# Fitting a minibinder to the loops of an NHR domain

A binding site made of loops poses a mixed chemical problem: exposed aromatic rings favor burial, while the polar and charged groups beside them need partners if they are to give up water. The target here, an NHR domain-containing protein from Eupercaria, presented such a site.

Target sequence: HSCGRSCLGPLTFHCQVLGDKVSLSHGCRLATRMESTFKNGLVFSSRPVSLKEKIHLKVVRSAPNWHGALRVGFTSVHPAGRSLPLAPMAIPDLSEKPNHWAAAVHESYCTAGSELKFWVSSGGKMLLRVNYKDLEILQGVDVSKPLWAMIDIYGQTSSIFL

Starting binder, 66 residues: QFKISEDIKDPNAAAKVLESELSKLTKGGKSAKELREFFEKNVSKKHIDYKYLKNYLEDYIKEKGL

Modelled complex:
């Protein structure tokens, strides 16, 4: 929560390039997917993120009738260059495409009230911090280009706060 | 006969096979309960895409107002 000289302020979701079933509030910091579906919950950071910049998410609401939970990742494709409607799911609809990297977060980490962090290392590893442990959840992220955070408010996960 | 086999490696391809069968059953007047029974009979819980296909089924049922 601390801001130093290089602080860019709190990270927000891109306000215009949203999954078909997503609404934003709280200054583009709260993203909610309609619970009537499990899909169409894609969101992106409003700006590129730095290597080692921890992206902090709080799971605000859960829809337990679905299976699976949020997916997190990165892309070097600028959100503003994307056509709407966005792909329905990060995995597999984007993760198999060049310049997209995504991993599923296990349901057990994504109950309402849960907090988690993810980031990319300088070596291209995607890391997830949950329950005071760091997990490597993907590798091979191309760190030579600017990266935006990519988050899919999927399945049981219905609302997240940056 | 409906099959979702391991030869279908793409989850979206598996979903299209499922949708085709659900559409036939819906046109034949089957209820949400009957669609769920069909799914459980024909898609193994051990299938790698089971959870995704279950989500797809429930989303389909809601979209069709069943």
């Amino acid at each position: 929560h601390s801001c130093g000289r290089s602080c860019l302020g709190p990270l927000t979701f891109h306000c215009q390039v949203l999954g078909d079933k997503v609404s934003l509030s709280h200054g583009c910091r709260l993203a909610t997917r309609m619970e009537s579906t499990f899909k169409n919950g894609l969101v992106f950071s409003s700006r590129p993120v730095s290597l080692k910049e921890k992206i902090h998410l709080k799971v605000v609401r859960s829809a337990p009738n679905w299976h699976g939970a949020l997916r997190v990742g990165f892309t070097s494709v600028h959100p503003a260059g994307r056509s709407l409607p966005l792909a329905p799911m990060a995995i597999p609809d984007l993760s198999e495409k060049p310049n997209h990297w995504a991993a599923a977060v296990h349901e057990s980490y994504c109950t309402a009230g849960s907090e988690l962090k993810f980031w990319v290392s300088s070596g291209g590893k995607m890391l997830l911090r949950v329950n005071y442990k760091d997990l490597e959840i993907l590798q091979g992220v191309d760190v030579s280009k600017p990266l935006w955070a990519m988050i899919d408010i999927y399945g049981q996960t219905s609302s997240i706060f940056l | 006969q409906f099959k979702i086999s391991e030869d279908i490696k793409d989850p979206n391809a598996a979903a299209k096979v499922l949708e085709s069968e659900l559409s036939k059953l819906t046109k034949g007047g089957k209820s949400a309960k009957e669609l769920r029974e069909f799914f459980e009979k024909n898609v193994s819980k051990k299938h790698i895409d089971y959870k995704y296909l279950k989500n797809y089924l429930e989303d389909y049922i809601k979209e069709k107002g069943l």

The binder met the target mainly through helix 3, with further contacts from helix 1. Each variant was made from the best design so far, called the parent sequence, and compared with it. All structures and binding changes described here were a computational model's predictions, not experimental observations.

## 1. N55Q

Binder N55, in helix 3, packed against target F38, W66 and H67 and hydrogen-bonded to target Y154 and the H67 backbone. With N55Q, predicted engagement fell far below that of the parent sequence. No reliable pose emerged. Glutamine carries the same amide one carbon farther out, which may have spoiled a close fit.

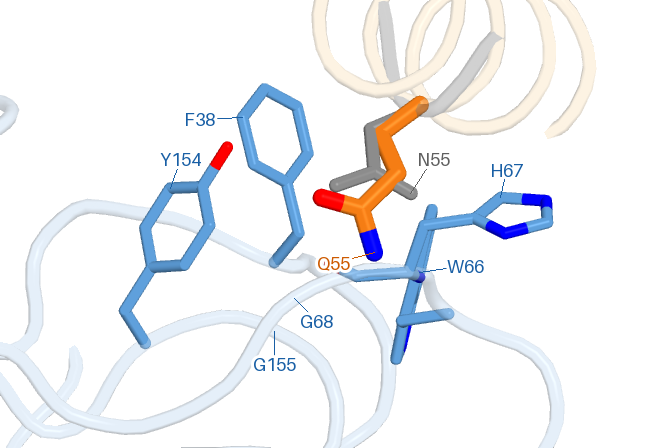
N55Q laid onto the parent pose near target F38, W66, H67 and Y154, with the old side chain gray, the new one orange and target residues blue. These views use one predicted model apiece and draw its polar contacts as dashes; some don't hold up in repeat predictions, and the text doesn't count them.

## 2. K51P

Binder K51, also in helix 3, lay against target H67 and formed a salt bridge with target E107. The predicted consequence of K51P for complex formation was a large loss. The binder's placement became uncertain. Proline lacks a backbone NH and may have distorted the helix.

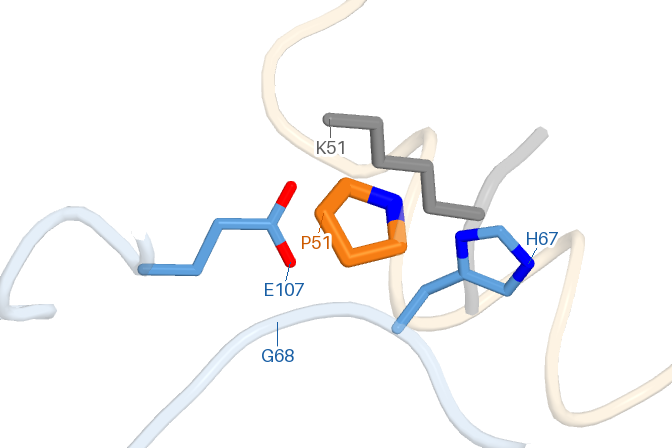
K51P with target H67, G68 and E107.

## 3. K54R/E58A

In helix 3, K54 touched target H67 and E58 touched target W66. The K54R/E58A variant's engagement likely faded. The model found no dependable pose. Arginine's bulkier tip or alanine's reduced cover of the tryptophan could have been responsible.

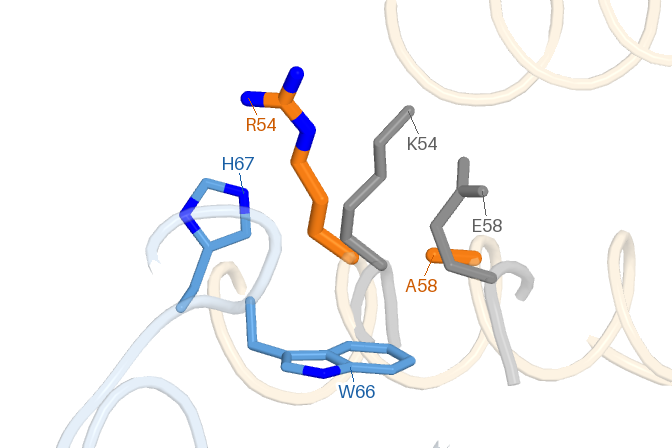
K54R/E58A with target W66 and H67.

## 4. Y52W/E58V

Binder Y52, in helix 3, rested on target F38 and M89, and E58 on target W66. The modelled interface of Y52W/E58V was far worse than that of the parent sequence. Its geometry was unresolved. Tryptophan may have been too large, or β-branched valine unfavorable in the helix.

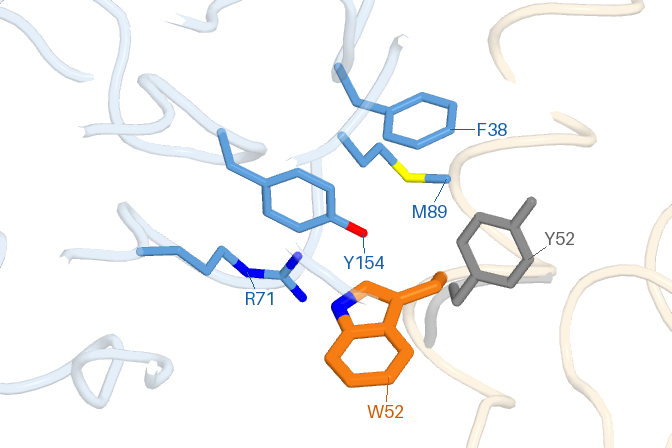
Y52W laid onto the parent pose near target F38, M89 and Y154.

## 5. N55F

N55F put an aromatic ring in place of the amide that met target F38, W66, H67 and Y154. This binder was expected to bind about as tightly as the parent sequence, which was retained. Its pose differed, however, with F55 against target M89, I91 and P92. Nonpolar packing there may have offset the lost hydrogen bonds, so a similar outcome did not imply a similar interface.

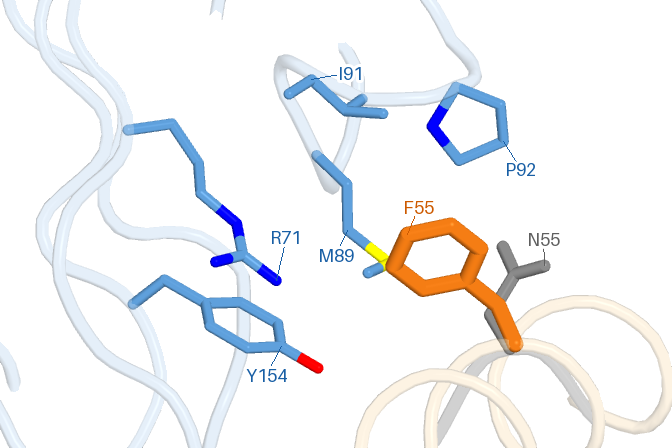
N55F, with the old binder laid onto the new pose near target M89, I91 and P92.

## 6. K62M

Binder K62, late in helix 3, packed against target S36 and W66. K62M was a predicted gain for binding and became the parent sequence. M62 touched only target S36, so added contacts did not explain the gain. Removing a charge from a partly covered spot may have helped.

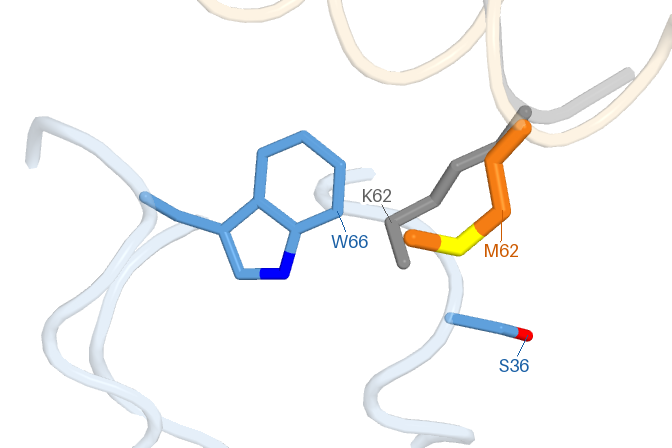
K62M with target S36 and W66.

## 7. N12A/Y52F

Binder N12, in helix 1, hydrogen-bonded to target D93, while Y52 packed against target F38 and M89. N12A/Y52F sharply reduced predicted engagement. A12 made no lasting contact, and F52 kept only target M89. Losing the helix 1 hydrogen bond was a plausible cause, although neither mutation was isolated.

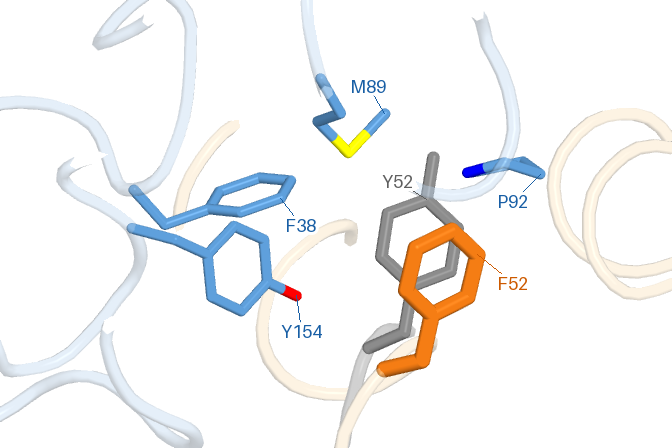
Y52F with target F38, M89, P92 and Y154.

## 8. K51Q/N55Y

Binder K51 paired with target E107 and touched H67. N55 still met target F38, W66 and H67, though its bond to Y154 was absent in this parent sequence. For complex formation, K51Q/N55Y brought a large computed loss. No convincing pose was found. Tyrosine may not have fitted the asparagine's place, but the lysine's charge was removed too.

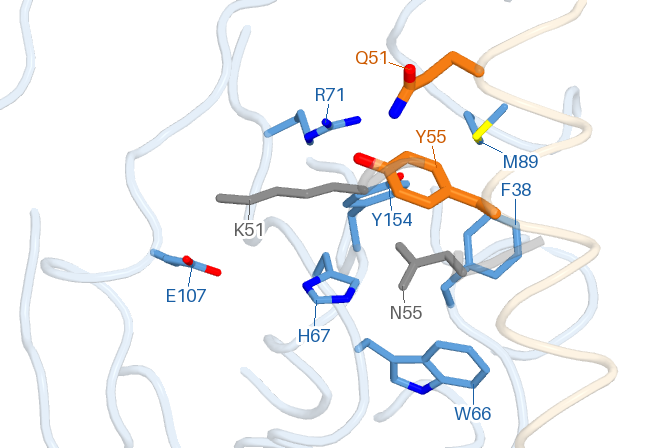
K51Q/N55Y with target F38, W66, H67, E107 and Y154.

## 9. K51D/N55E

K51D/N55E put acids at the same two positions, both of which had contacted target H67. Engagement likely weakened greatly. The model could not place the binder with confidence. D51 may have repelled target E107, and E55 could not donate a side-chain hydrogen bond to the target backbone.

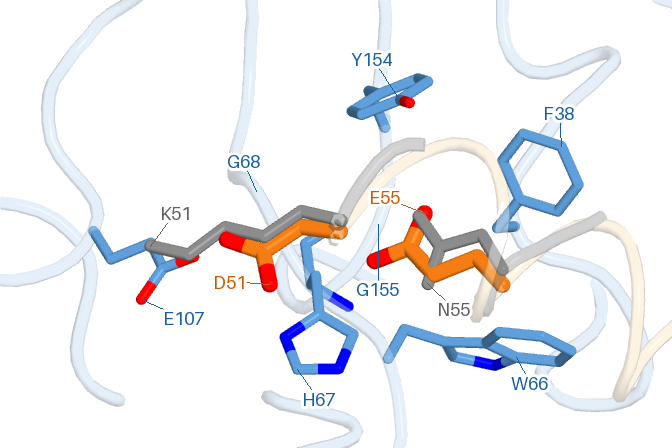
K51D/N55E laid onto the parent pose near target F38, W66, H67 and E107.

## 10. N12E/M62K

Binder N12 bonded to target D93, and M62 touched target S36. The N12E/M62K interface was predicted to be far poorer than that of the parent sequence. No trustworthy pose remained. Restoring lysine presumably gave back the earlier gain, and E12 may have added repulsion from target D93.

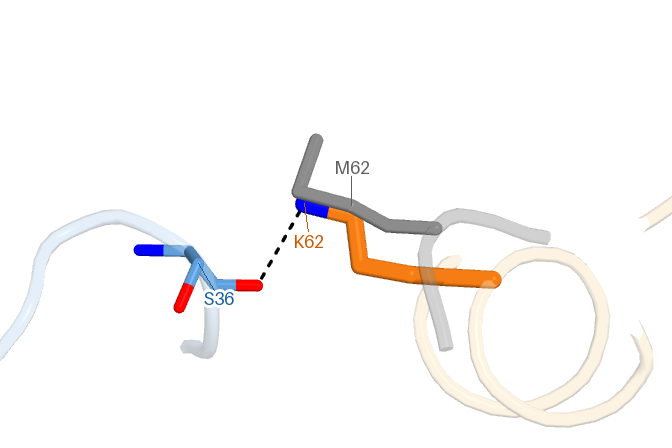
M62K with target S36.

## 11. N12A/D59E

Binder N12 bonded to target D93. D59, in helix 3, hydrogen-bonded to target T37, packed against F38 and W66, and formed a salt bridge with K39. Following N12A/D59E, the binder was expected to bind much less tightly. E59 preserved all those interactions and added packing against target T37, whereas A12 had no stable partner. Suspicion therefore fell again on N12A.

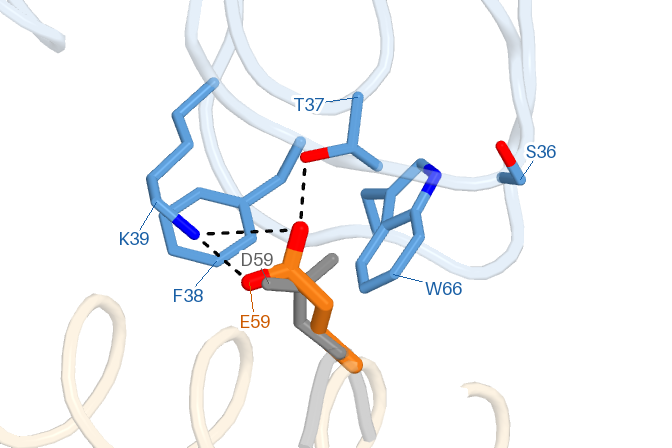
D59E with target T37, F38, K39 and W66.

## 12. N12R/D59T

N12R/D59T changed the binder's partner for target D93 and the acid that engaged target T37, F38, K39 and W66. The pair was a predicted loss for binding. R12 formed salt bridges with target D93 and E96, but T59 only grazed target F38 and W66, and binder E58 lost its contact with W66. The new ion pairs apparently could not make up for a short, neutral residue at 59.

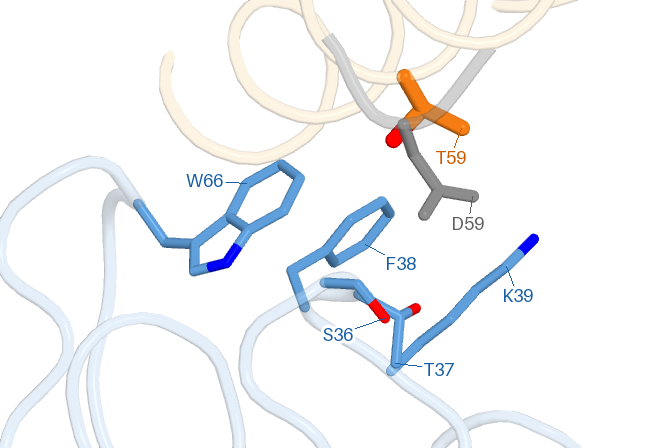
D59T with target T37, F38, K39 and W66.

## 13. K51Y/M62I

Binder K51 contacted target H67 and E107, and M62 contacted target S36. K51Y/M62I improved predicted engagement and became the parent sequence. Y51 stayed against target H67 without the salt bridge, while I62 packed against target W66 in place of S36. Nonpolar cover of the tryptophan may have helped, but the credit could not be divided. The salt bridge appeared dispensable.

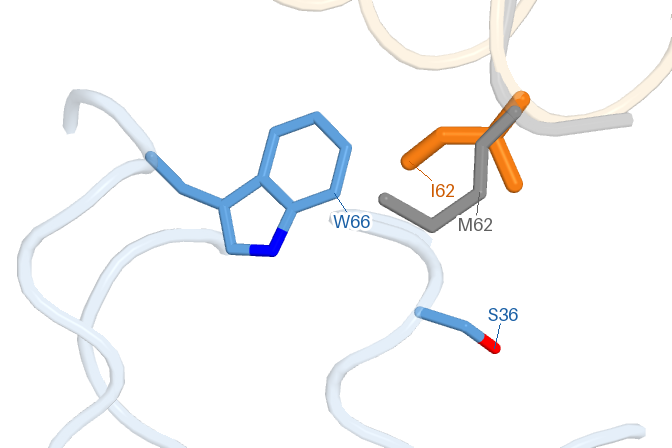
M62I with target S36 and W66.

## 14. P11L/N12V

In helix 1, P11 rested on target P92 and N12 bonded to target D93. The computed consequence of P11L/N12V was a large loss in complex formation. L11 had no persistent contact, V12 took over target P92, and binder Y56 gained packing against target F38 and M89. This rearrangement seemingly failed to replace the proline contact and the hydrogen bond.

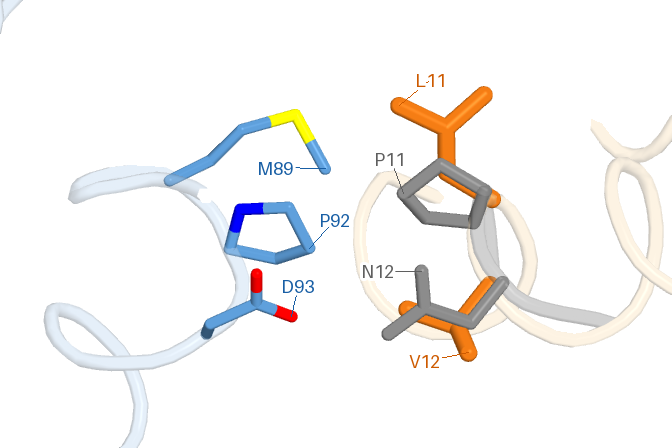
P11L/N12V with target M89, P92 and D93.

## 15. Y56R

Binder Y56, in helix 3, only brushed target F38. The Y56R variant's engagement likely remained steady, and the parent sequence was kept. R56 packed against target F38 but brought its positive charge near target K39, and the two effects may have cancelled.

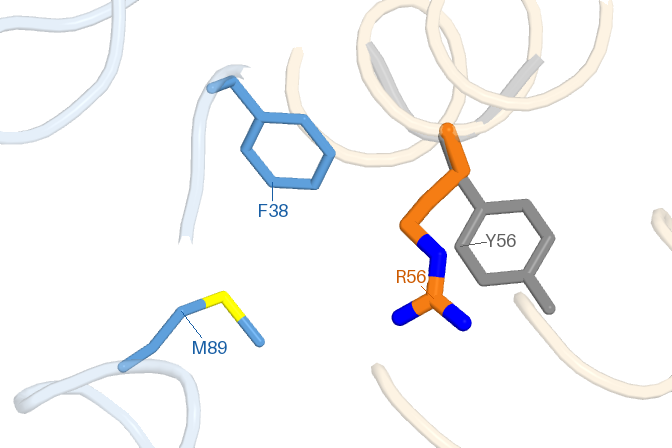
Y56R with target F38 and M89.

## 16. Y51F/K54Q

Binder Y51 and K54 both lay against target H67. The modelled Y51F/K54Q interface was about equal to that of the parent sequence, so neither mutation was adopted. Both residues kept their packing, and Q54 added a hydrogen bond to target H67. Neither the hydroxyl at 51 nor the charge at 54 seemed essential.

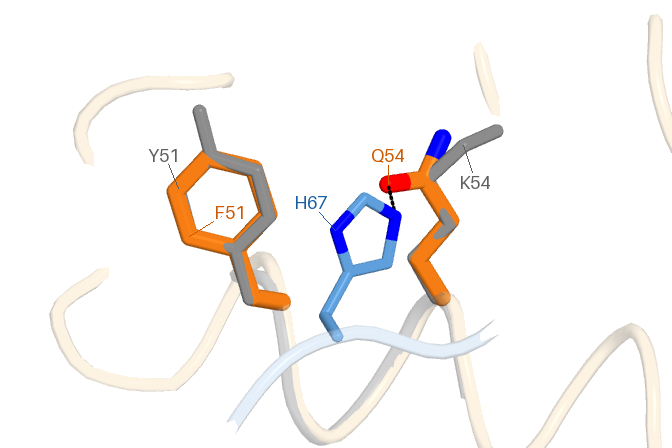
Y51F/K54Q with target H67.

## 17. Y52F/D59E

Binder Y52 contacted target F38 and M89, and D59 engaged target T37, F38, K39 and W66. With Y52F/D59E, the binder was predicted to bind more tightly, and it became the parent sequence. F52 kept target M89, E59 retained the aspartate's interactions, and binder Y56 now packed against target F38 and K39, perhaps reflecting a better-seated helix. Each mutation had fared badly alongside N12A, which further implicated that alanine, although the parent sequence had since changed.

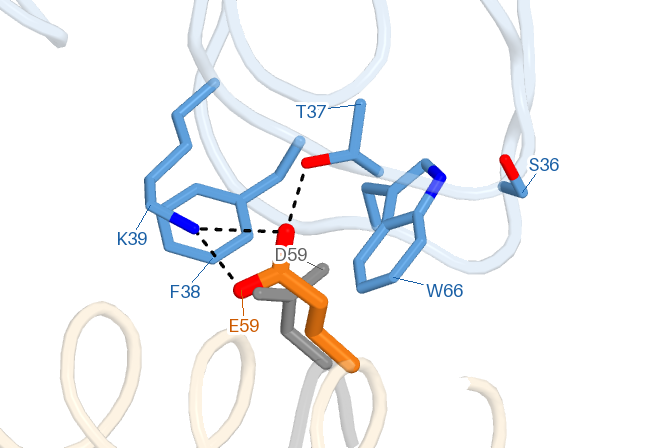
D59E with target T37, F38, K39 and W66.

## 18. Y51A/E58L

Binder Y51 touched target H67, and E58 touched target W66. Y51A/E58L was predicted to be roughly binding-neutral and was not carried forward. A51 and L58 kept the same partners. Neither a ring at 51 nor an acid at 58 appeared necessary, unless opposing effects masked each other.

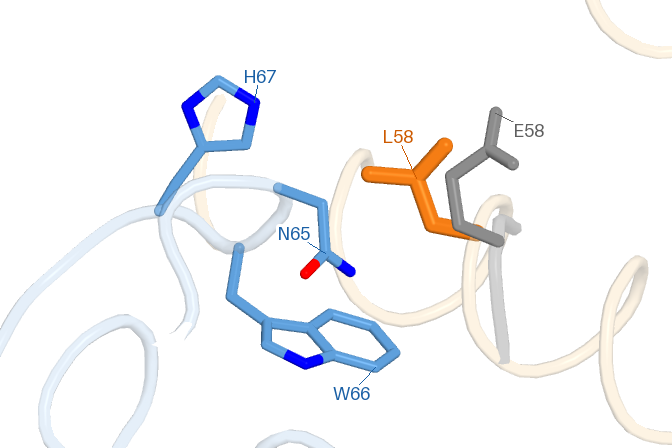
E58L with target N65, W66 and H67.

## 19. F52H

Binder F52 packed against target M89. F52H reduced predicted engagement and was not kept. H52 touched target F38, M89 and Y154 and hydrogen-bonded to Y154, so the contacts alone did not explain the decline. Stripping water from the polar imidazole may have cost more than the bond returned.

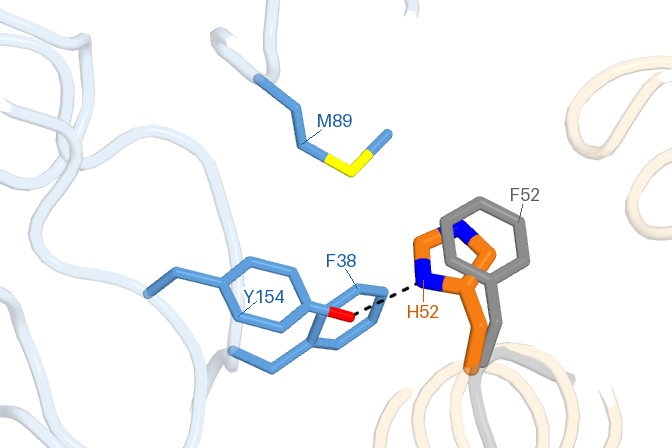
F52H with target F38, M89 and Y154.

## What the target wants from a binder

Variant 17 was the best design, differing from the start by K51Y/Y52F/D59E/K62I. Its interface was confidently modelled, and its predicted binding was far better than that of the starting binder.

Final sequence: QFKISEDIKDPNAAAKVLESELSKLTKGGKSAKELREFFEKNVSKKHIDYYFLKNYLEEYIIEKGL

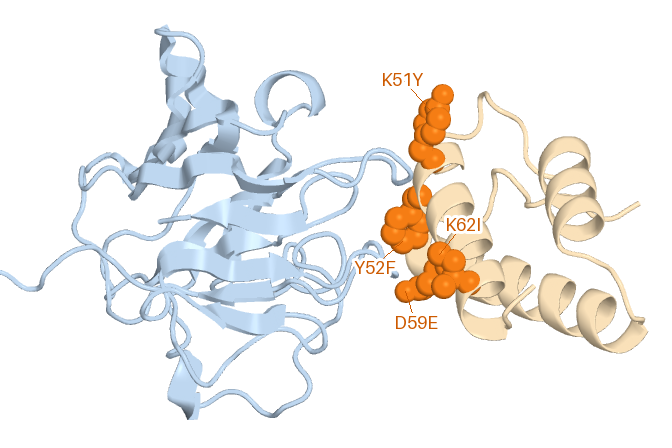
The final complex, with the target pale blue, the binder pale orange and side chains that differ from the start as orange spheres.

The predictions favored a helix laid across target F38, W66 and H67 and held by two polar residues. Asparagine at binder position 55 bonded to the target H67 backbone, and only phenylalanine matched it, in a different pose. An acid at 59, glutamate in the best design, reached target T37 and K39. On helix 1, the predictions favored keeping P11 against target P92 and N12 against target D93. Every variant that replaced N12 did worse, though each carried a second mutation.

Around these anchors, the best design placed nonpolar side chains: phenylalanine at 52 against target M89 and isoleucine at 62 against target W66. Positions 51, 54, 56 and 58 tolerated some substitutions. The clearest things to avoid were proline at 51, histidine at 52, glutamine at 55 and lysine at 62. Paired mutations also cautioned against acids at 12, 51 and 55, tryptophan at 52, tyrosine at 55 and threonine at 59. An extra hydrogen bond or salt bridge did not by itself ensure better predicted binding.